Client: Which surface of the target, small ribosomal subunit protein uS11, does this minibinder cover?

Target: MAKRKVTNKKRVVKKNIARGIIHIAATFNNTSVTITDEMGNVICWSTAGALGFKGSKKSTPYAAQQAVEDAVVKAKEHGIKELGIKVQGPGSGRETAVKSLGSIEGIKVLWFKDVTPLPHNGCRPPKRRRV

Starting binder: NLPEEMIDFIREQYQDIGELLERIRELAREGSEEAYREAIELLELISFILPIISGVTRALIRVVEEEIEERFHHHH

Predicted complex (target, then binder):
Amino acid sequence: MAKRKVTNKKRVVKKNIARGIIHIAATFNNTSVTITDEMGNVICWSTAGALGFKGSKKSTPYAAQQAVEDAVVKAKEHGIKELGIKVQGPGSGRETAVKSLGSIEGIKVLWFKDVTPLPHNGCRPPKRRRV
Amino acid sequence: NLPEEMIDFIREQYQDIGELLERIRELAREGSEEAYREAIELLELISFILPIISGVTRALIRVVEEEIEERFHHHH
């Protein structure tokens, strides 16, 4: 009867207090990773630039992987155990950053929001004439 | 120092935004449908970054406020 948690702390719900959101901005020239709590307060971050990558190498899949791993290490130091994922941007590190999260031990991915660019105007592009 | 790292992060984000805006300007000059669609993607990325800058800025304010209070506690 798992519904019997009325008595006190139901299963140590405190274990899920370490929830956050990881925000991945994959620009053409950089990958920035920021981890916030569920209320949006910033906890920690990492970027390809801060890790010493330069020029176009900041947007590579490898640099993105490194930025994610570094940010998650910092997040674990703050007690983060579970993350939702928000990702945006066309940078080539986008997919690698997300895959790196799935490979990290000790972190449970709760959900994923991918803000995919939508076609402008659906079925076919209207010409300038629609104004 | 933590404040310097926060300042460096904020500065880096503004640099990234500046580079995105320059790319958007170039895409607008090309003027193809594909260029306009790419420009929209970059604008959406900027909209994604801006709240993060705001959040770190507010955190930096709190860090500075704590440092002010710590220094004045020695005299009060």

Consultant: Two binder helices lie across the target's strands and neighbouring loops. On helix 1, M6 and F9 rest against target W45, while E12, Q13, D16 and E19 form hydrogen bonds along target T47, S32, N30 and N29. On helix 2, L45, F48 and I52 cover the area around target H23, A25 and Q88. All structures and outcomes here come from computation, not experimental measurement.

Client: With the starting binder as the running best, how does E44R/L45Q fare?

Consultant: It is predicted to be very damaging. Binder L45 lies against target A25, T27, Q88 and G89, whereas binder E44 only grazes Q88. The mutant cannot be placed reliably, so its contacts are unknown. Burying a polar glutamine in leucine's place is the likelier problem.

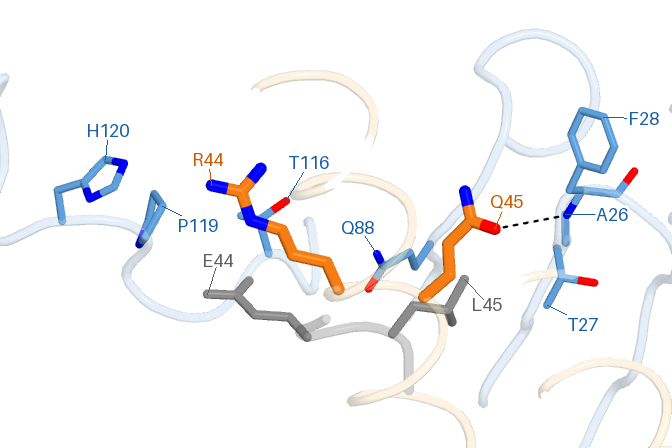
Binder swaps L45Q/E44R near target T27, F28 and Q88, with old side chains gray, new ones orange and target residues blue. The close-ups each come from a single predicted structure, whose polar contacts are dashed; the text follows the consensus of the predictions, so the two can differ.

Client: What about F9A/D16N/E34A/I49L?

Consultant: This mutant is expected to hurt badly, and its position on the target is uncertain. Originally, binder F9 covers target W45 and T47, binder D16 hydrogen-bonds to target N30, and binder I49 meets target A25. Binder E34 has no lasting contact. Losing the aromatic ring may matter, but no swap is isolated.

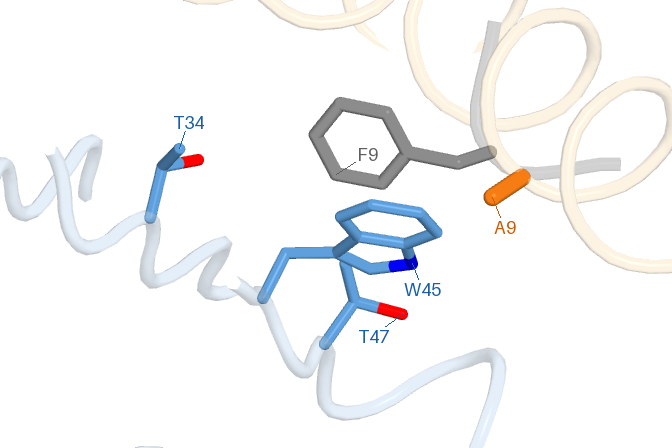
Binder F9A, overlaid on the earlier pose, beside target T34, W45 and T47.

Client: And F9Q/I49V?

Consultant: The pair is predicted to diminish binding sharply, leaving no dependable arrangement. Glutamine replaces the ring beside target W45 with a polar amide, and valine shortens the side chain at target A25. Both plausibly remove nonpolar contact.

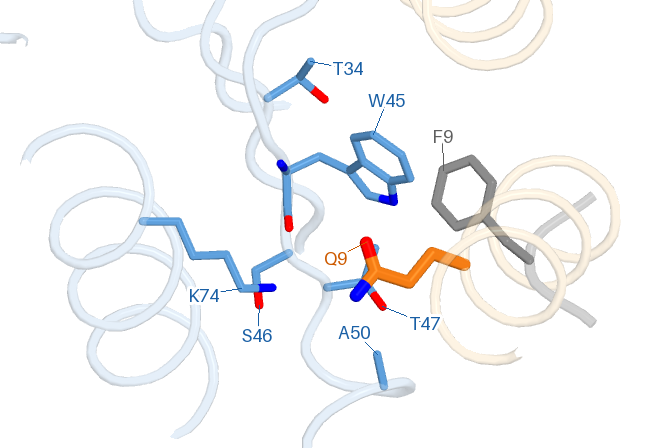
Binder F9Q near target T34, W45 and T47.

Client: What happens with E38G/L45M?

Consultant: It is predicted to be harmful, with no trustworthy placement. Binder E38 only brushes target F28, but glycine could loosen helix 2. Methionine remains hydrophobic, yet its flexible chain may fit between target T27 and Q88 less well than branched leucine.

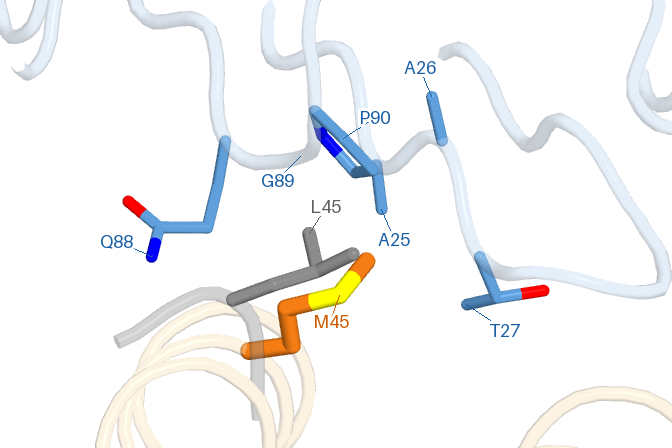
Binder L45M among target A25, T27, Q88 and G89.

Client: How does D16L/F48L compare?

Consultant: These swaps are predicted to be highly damaging. Binder F48 spans neighbouring target strands, from H23 to A25 and K86 to Q88. The mutant's contacts are unresolved, but leucine offers neither that broad ring nor aspartate's ability to hydrogen-bond with target N30.

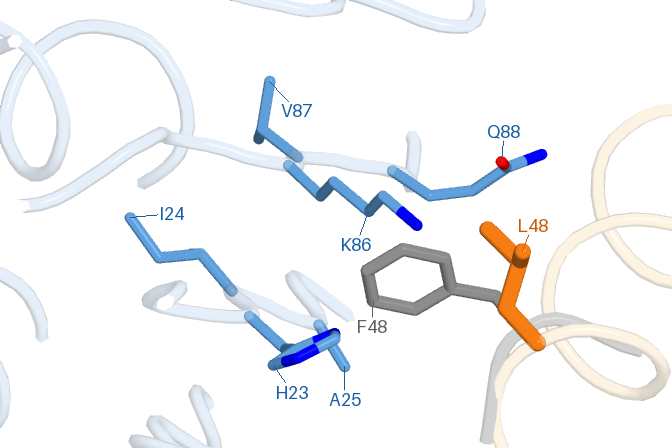
Binder F48L, overlaid on the earlier pose, near target H23, A25, K86 and Q88.

Client: What does E12P/R37Q/L42M/F48M do?

Consultant: It is expected to hurt greatly, and no clear binding position emerges. Proline removes binder E12's hydrogen-bonding group at target N30 and T47 and may distort helix 1. The methionines replace a leucine against target F28 and the strand-spanning ring. Binder R37 merely skims target H120, so it seems less responsible.

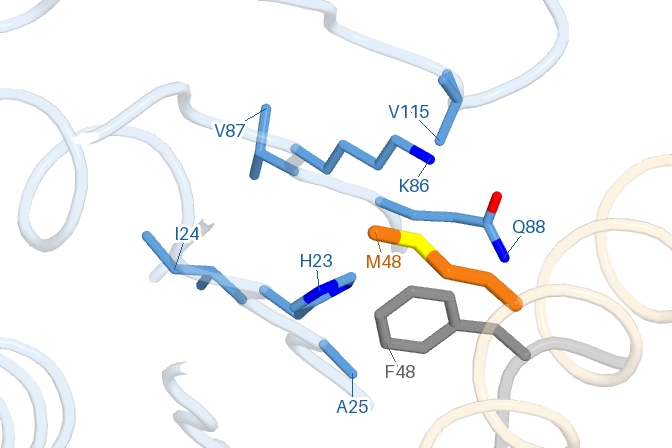
Binder F48M near target H23, K86, Q88 and V115.

Client: And F9M/F48Y?

Consultant: This combination is predicted to be very harmful, with its placement unresolved. Methionine gives up the ring beside target W45. Tyrosine keeps a ring for the strands around target H23 and K86, but adds a hydroxyl that may lack a partner. Either could be responsible.

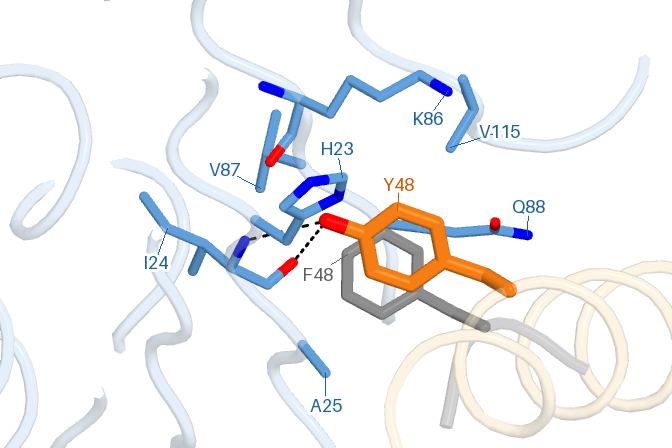
Binder F48Y near target H23, A25, K86 and Q88.

Client: How about E12L/Q13S/E33W/Y36E?

Consultant: It is predicted to diminish binding. Binder E12 and Q13 hydrogen-bond to target N30, T47 and S32; leucine's side chain cannot, and serine may not reach. Binder E33 has no regular partner, and binder Y36 only grazes target R128. Without a reliable mutant complex, lost hydrogen bonds remain an inference.

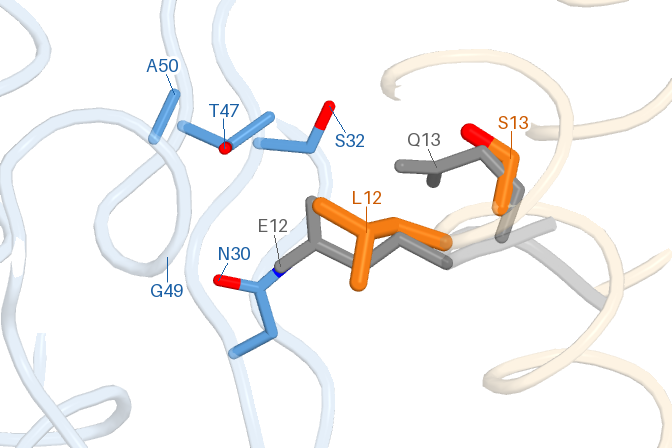
Binder E12L/Q13S beside target N30, S32 and T47.

Client: What is the prediction for F9A/G55I?

Consultant: The mutant is expected to hurt severely and cannot be positioned with confidence. Alanine strips away the ring against target W45 and T47, while isoleucine adds bulk where glycine scarcely reaches target V42. The repeated losses cast suspicion on replacing binder F9.

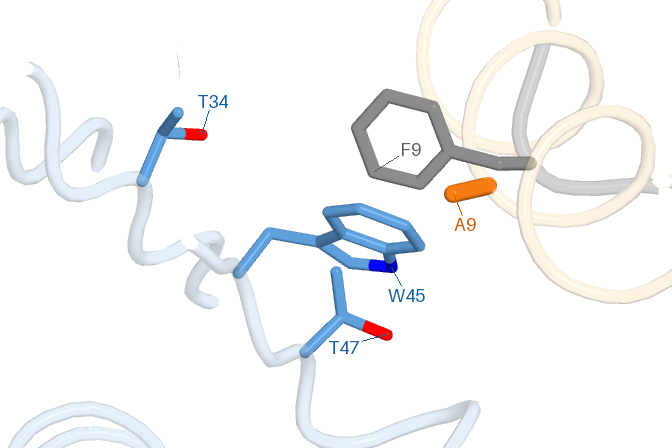
Binder F9A facing target T34, W45 and T47.

Client: And for D16N/I52V?

Consultant: It is predicted to be strongly damaging, although both swaps are conservative. Asparagine removes the charge from target N30's hydrogen-bond partner, and valine trims the side chain against target H23 and T34. The new arrangement is uncertain, so the contacts cannot explain so large a loss.

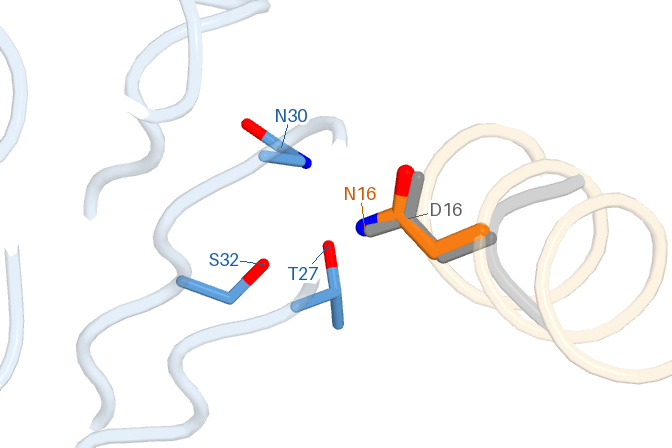
Binder D16N, overlaid on the earlier pose, near target T27, N30 and S32.

Client: What about G55M/A59G?

Consultant: This pair is predicted to be advantageous and becomes the running best. Where binder G55 hardly reaches target V42, methionine extends from helix 2 to lie against target T36 and G40. Binder position 59 has no lasting contact either way. Covering more surface probably explains the gain, though both swaps carry forward together.

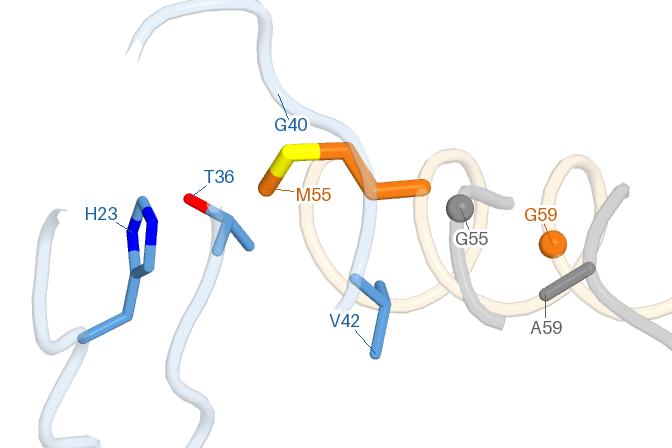
Binder G55M/A59G with target H23, T36, G40 and V42.

Client: On that background, how does N1S/E44R/P51E/R71H fare?

Consultant: It is predicted to boost binding greatly, and all these swaps join the running best. Direct contacts do not explain it: binder R44 still only grazes target Q88, and the others have no regular partner. Elsewhere, binder M55 gains target H23, while binder I49 eases away from target A25. Replacing proline may let helix 2 settle better, but that is not isolated. E44R's presence here also suggests L45Q drives the earlier loss.

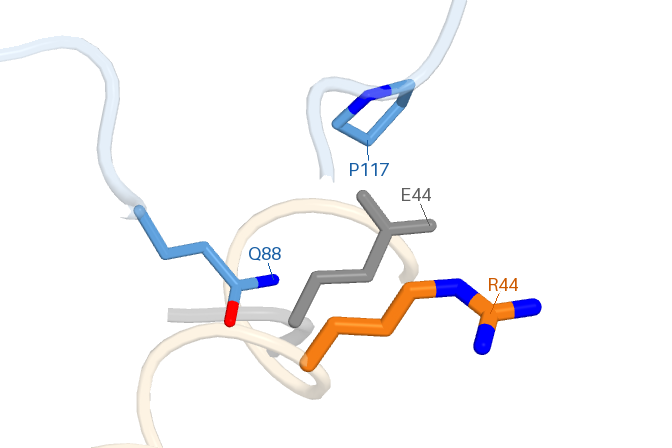
Binder E44R near target Q88 and P117.

Client: What does L45D/M55L do?

Consultant: It is predicted to be very harmful. Binder D45 keeps contact with target T27 and hydrogen-bonds to Q88, but loses leucine's close fit against Q88 and G89. Binder L55 retains target G40 while losing H23 and T36. The new bond, and a contact between binder F48 and target V115, apparently cannot repay the lost coverage.

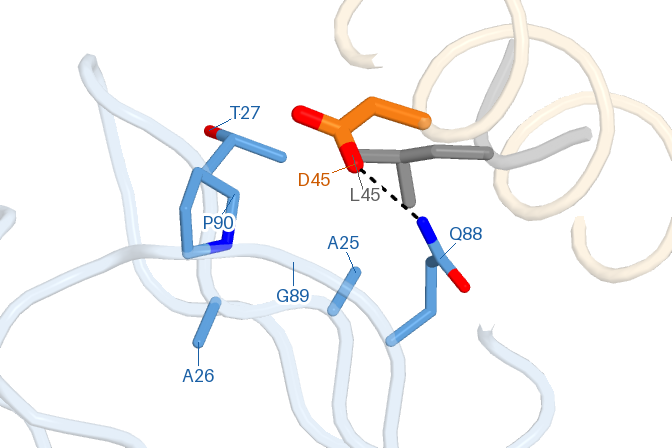
Binder L45D among target T27, Q88 and G89.

Client: And Q13T/D16T?

Consultant: These swaps are expected to hurt considerably. Binder T13 loses the hydrogen bond to target S32, and binder T16 loses the one to target N30 while still touching T27. Binder L20 and L45 also lose target F28 and T27, respectively, though binder I49 regains target A25. Threonine may lack the reach, and its branching suits helices poorly.

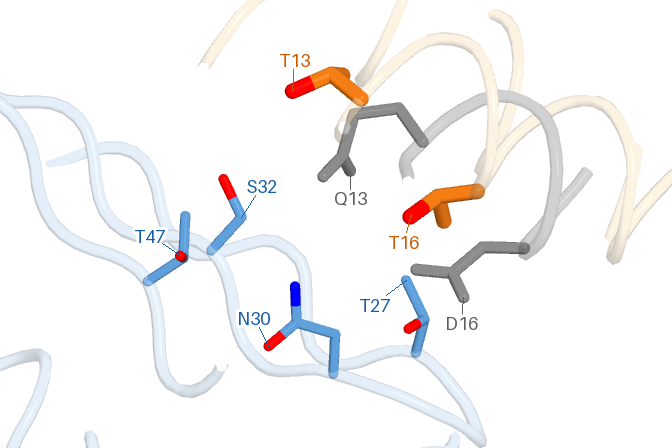
Binder Q13T/D16T beside target T27, N30 and S32.

Client: How does E19Q/R23K compare?

Consultant: It is predicted to be tolerated, with essentially no change, so the running best stays. Binder Q19 keeps the contact and hydrogen bond with target N29, suggesting that the charge is dispensable. Lysine, like arginine, only brushes target F28.

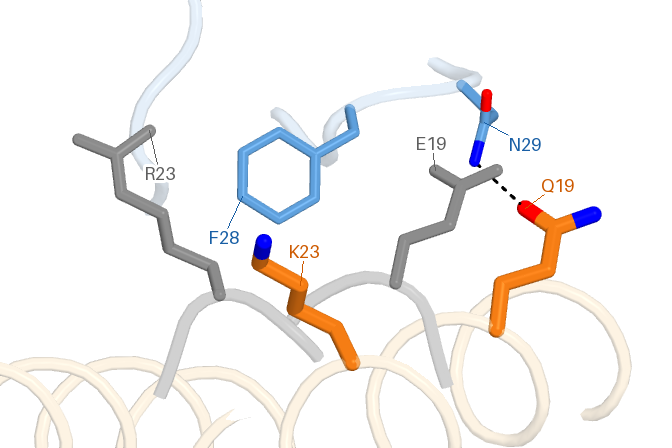
Binder E19Q/R23K near target F28 and N29.

Client: What happens with D16K/E19K/R37E/F48D?

Consultant: This mutant is predicted to diminish binding drastically, with no credible placement. Long, positive lysines replace the acidic partners of target N30 and N29, and a small, charged aspartate replaces the ring across the strands. Either change could be costly. Binder R37 has no persistent contact to lose.

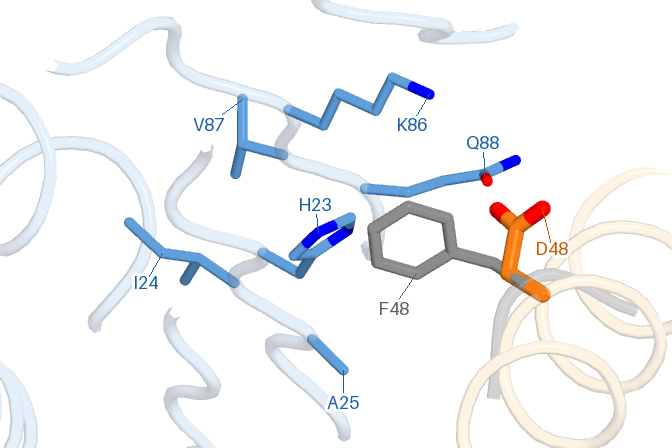
Binder F48D, overlaid on the earlier pose, near target H23, A25, K86 and Q88.

Client: And L2V/F9V/L20S/R44K?

Consultant: It is predicted to be severely damaging. Binder V2 scarcely reaches target W45, where leucine sits closely, and binder V9 keeps W45 but loses target T47. Binder S20 gives up target F28, and binder Q13's bond to target S32 disappears. Binder K44 only skims target Q88 and P117. Smaller side chains probably leave helix 1 poorly supported.

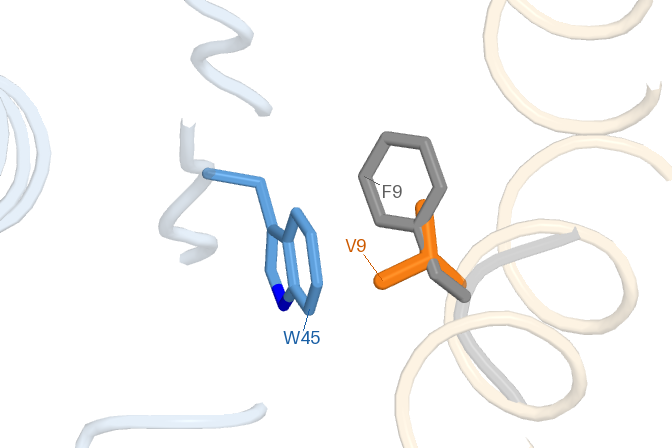
Binder F9V beside target W45, with the old binder overlaid on the new pose.

Client: How about F9I/E19H/E41D/L45V?

Consultant: The set is expected to hurt badly. Binder I9, H19 and D41 keep their target partners: W45 and T47, N29, and P117, respectively. However, binder V45 loses target T27, and binder D16 loses its hydrogen bond to target N30. Valine's shorter reach may contribute, and retained contacts need not fit equally well.

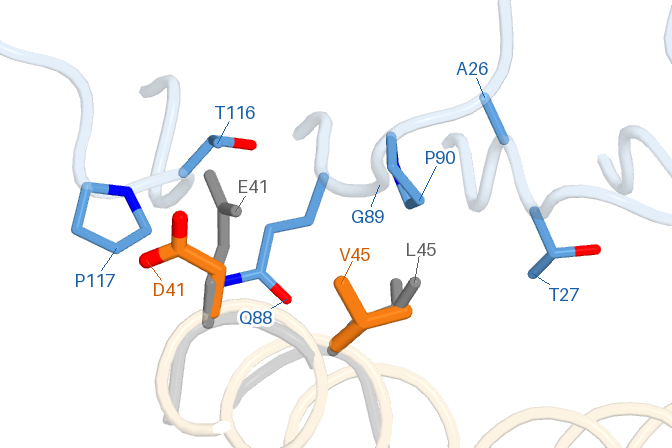
Binder L45V/E41D near target T27, Q88, G89 and P117.

Client: What does F9Y/E12T/R23M/I49V do?

Consultant: It is predicted to be harmful. Binder Y9 keeps target W45 and T47, reaches S32, and hydrogen-bonds to T34 and the V33 backbone. Binder M23 settles against target F28, and binder E38 gains a salt bridge to target R124. But binder T12 loses the bonds to target N30 and T47, and binder L20 loses F28; binder position 49 stays marginal. Those losses, or the cost of burying a hydroxyl, may outweigh the additions.

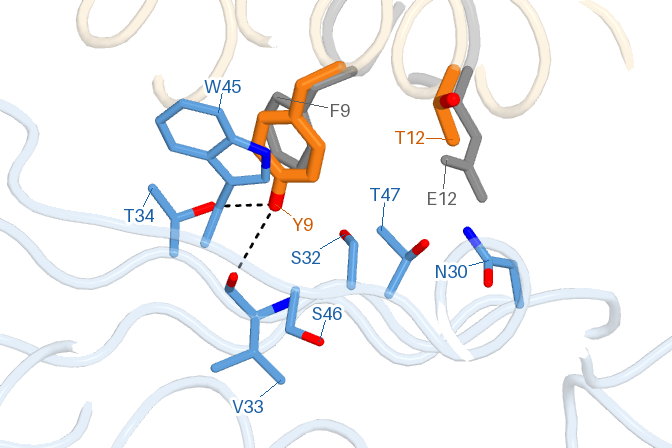
Binder F9Y/E12T near target N30, V33, T34, W45 and T47.

Client: Which design is best overall?

Consultant: The one carrying N1S/E44R/P51E/G55M/A59G/R71H, which is predicted to be far better than the start.

Final binder: SLPEEMIDFIREQYQDIGELLERIRELAREGSEEAYREAIELLRLISFILEIISMVTRGLIRVVEEEIEEHFHHHH

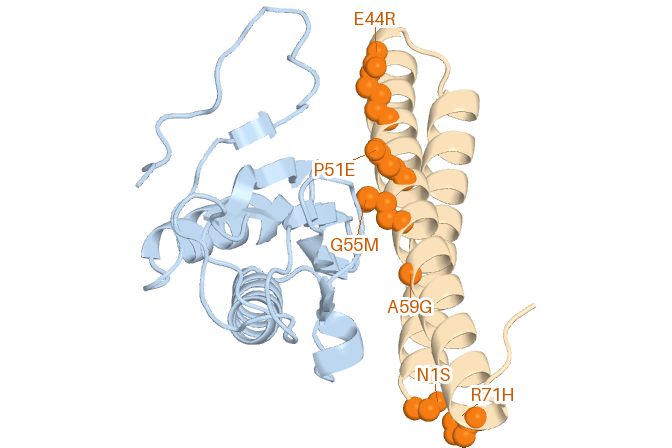
The final complex, with the target pale blue, the binder pale orange and side chains that differ from the start as orange spheres.

Client: So what does this target want from a binder?

Consultant: The predictions favor closely fitted hydrophobic side chains: binder F9 against target W45 and T47, binder F48 across the strands bearing target H23 and K86, and binder L45 between target T27, Q88 and G89. Binder I52 and a long M55 extend that coverage toward target T34, T36 and G40, while binder L20 and L42 meet target F28.

Alongside, they favor hydrogen-bonding partners for target N30, S32 and T47, supplied by binder E12, Q13 and D16. At binder position 19, either glutamate or glutamine appears to suit target N29.

They disfavor shrinking the hydrophobic anchors or making them polar, shortening the hydrogen-bonding side chains, and possibly placing proline within either helix. Because the swaps come in groups, these preferences are inferences, but even conservative replacements at binder F9, D16, L45 and F48 appear only in mutants predicted to do worse.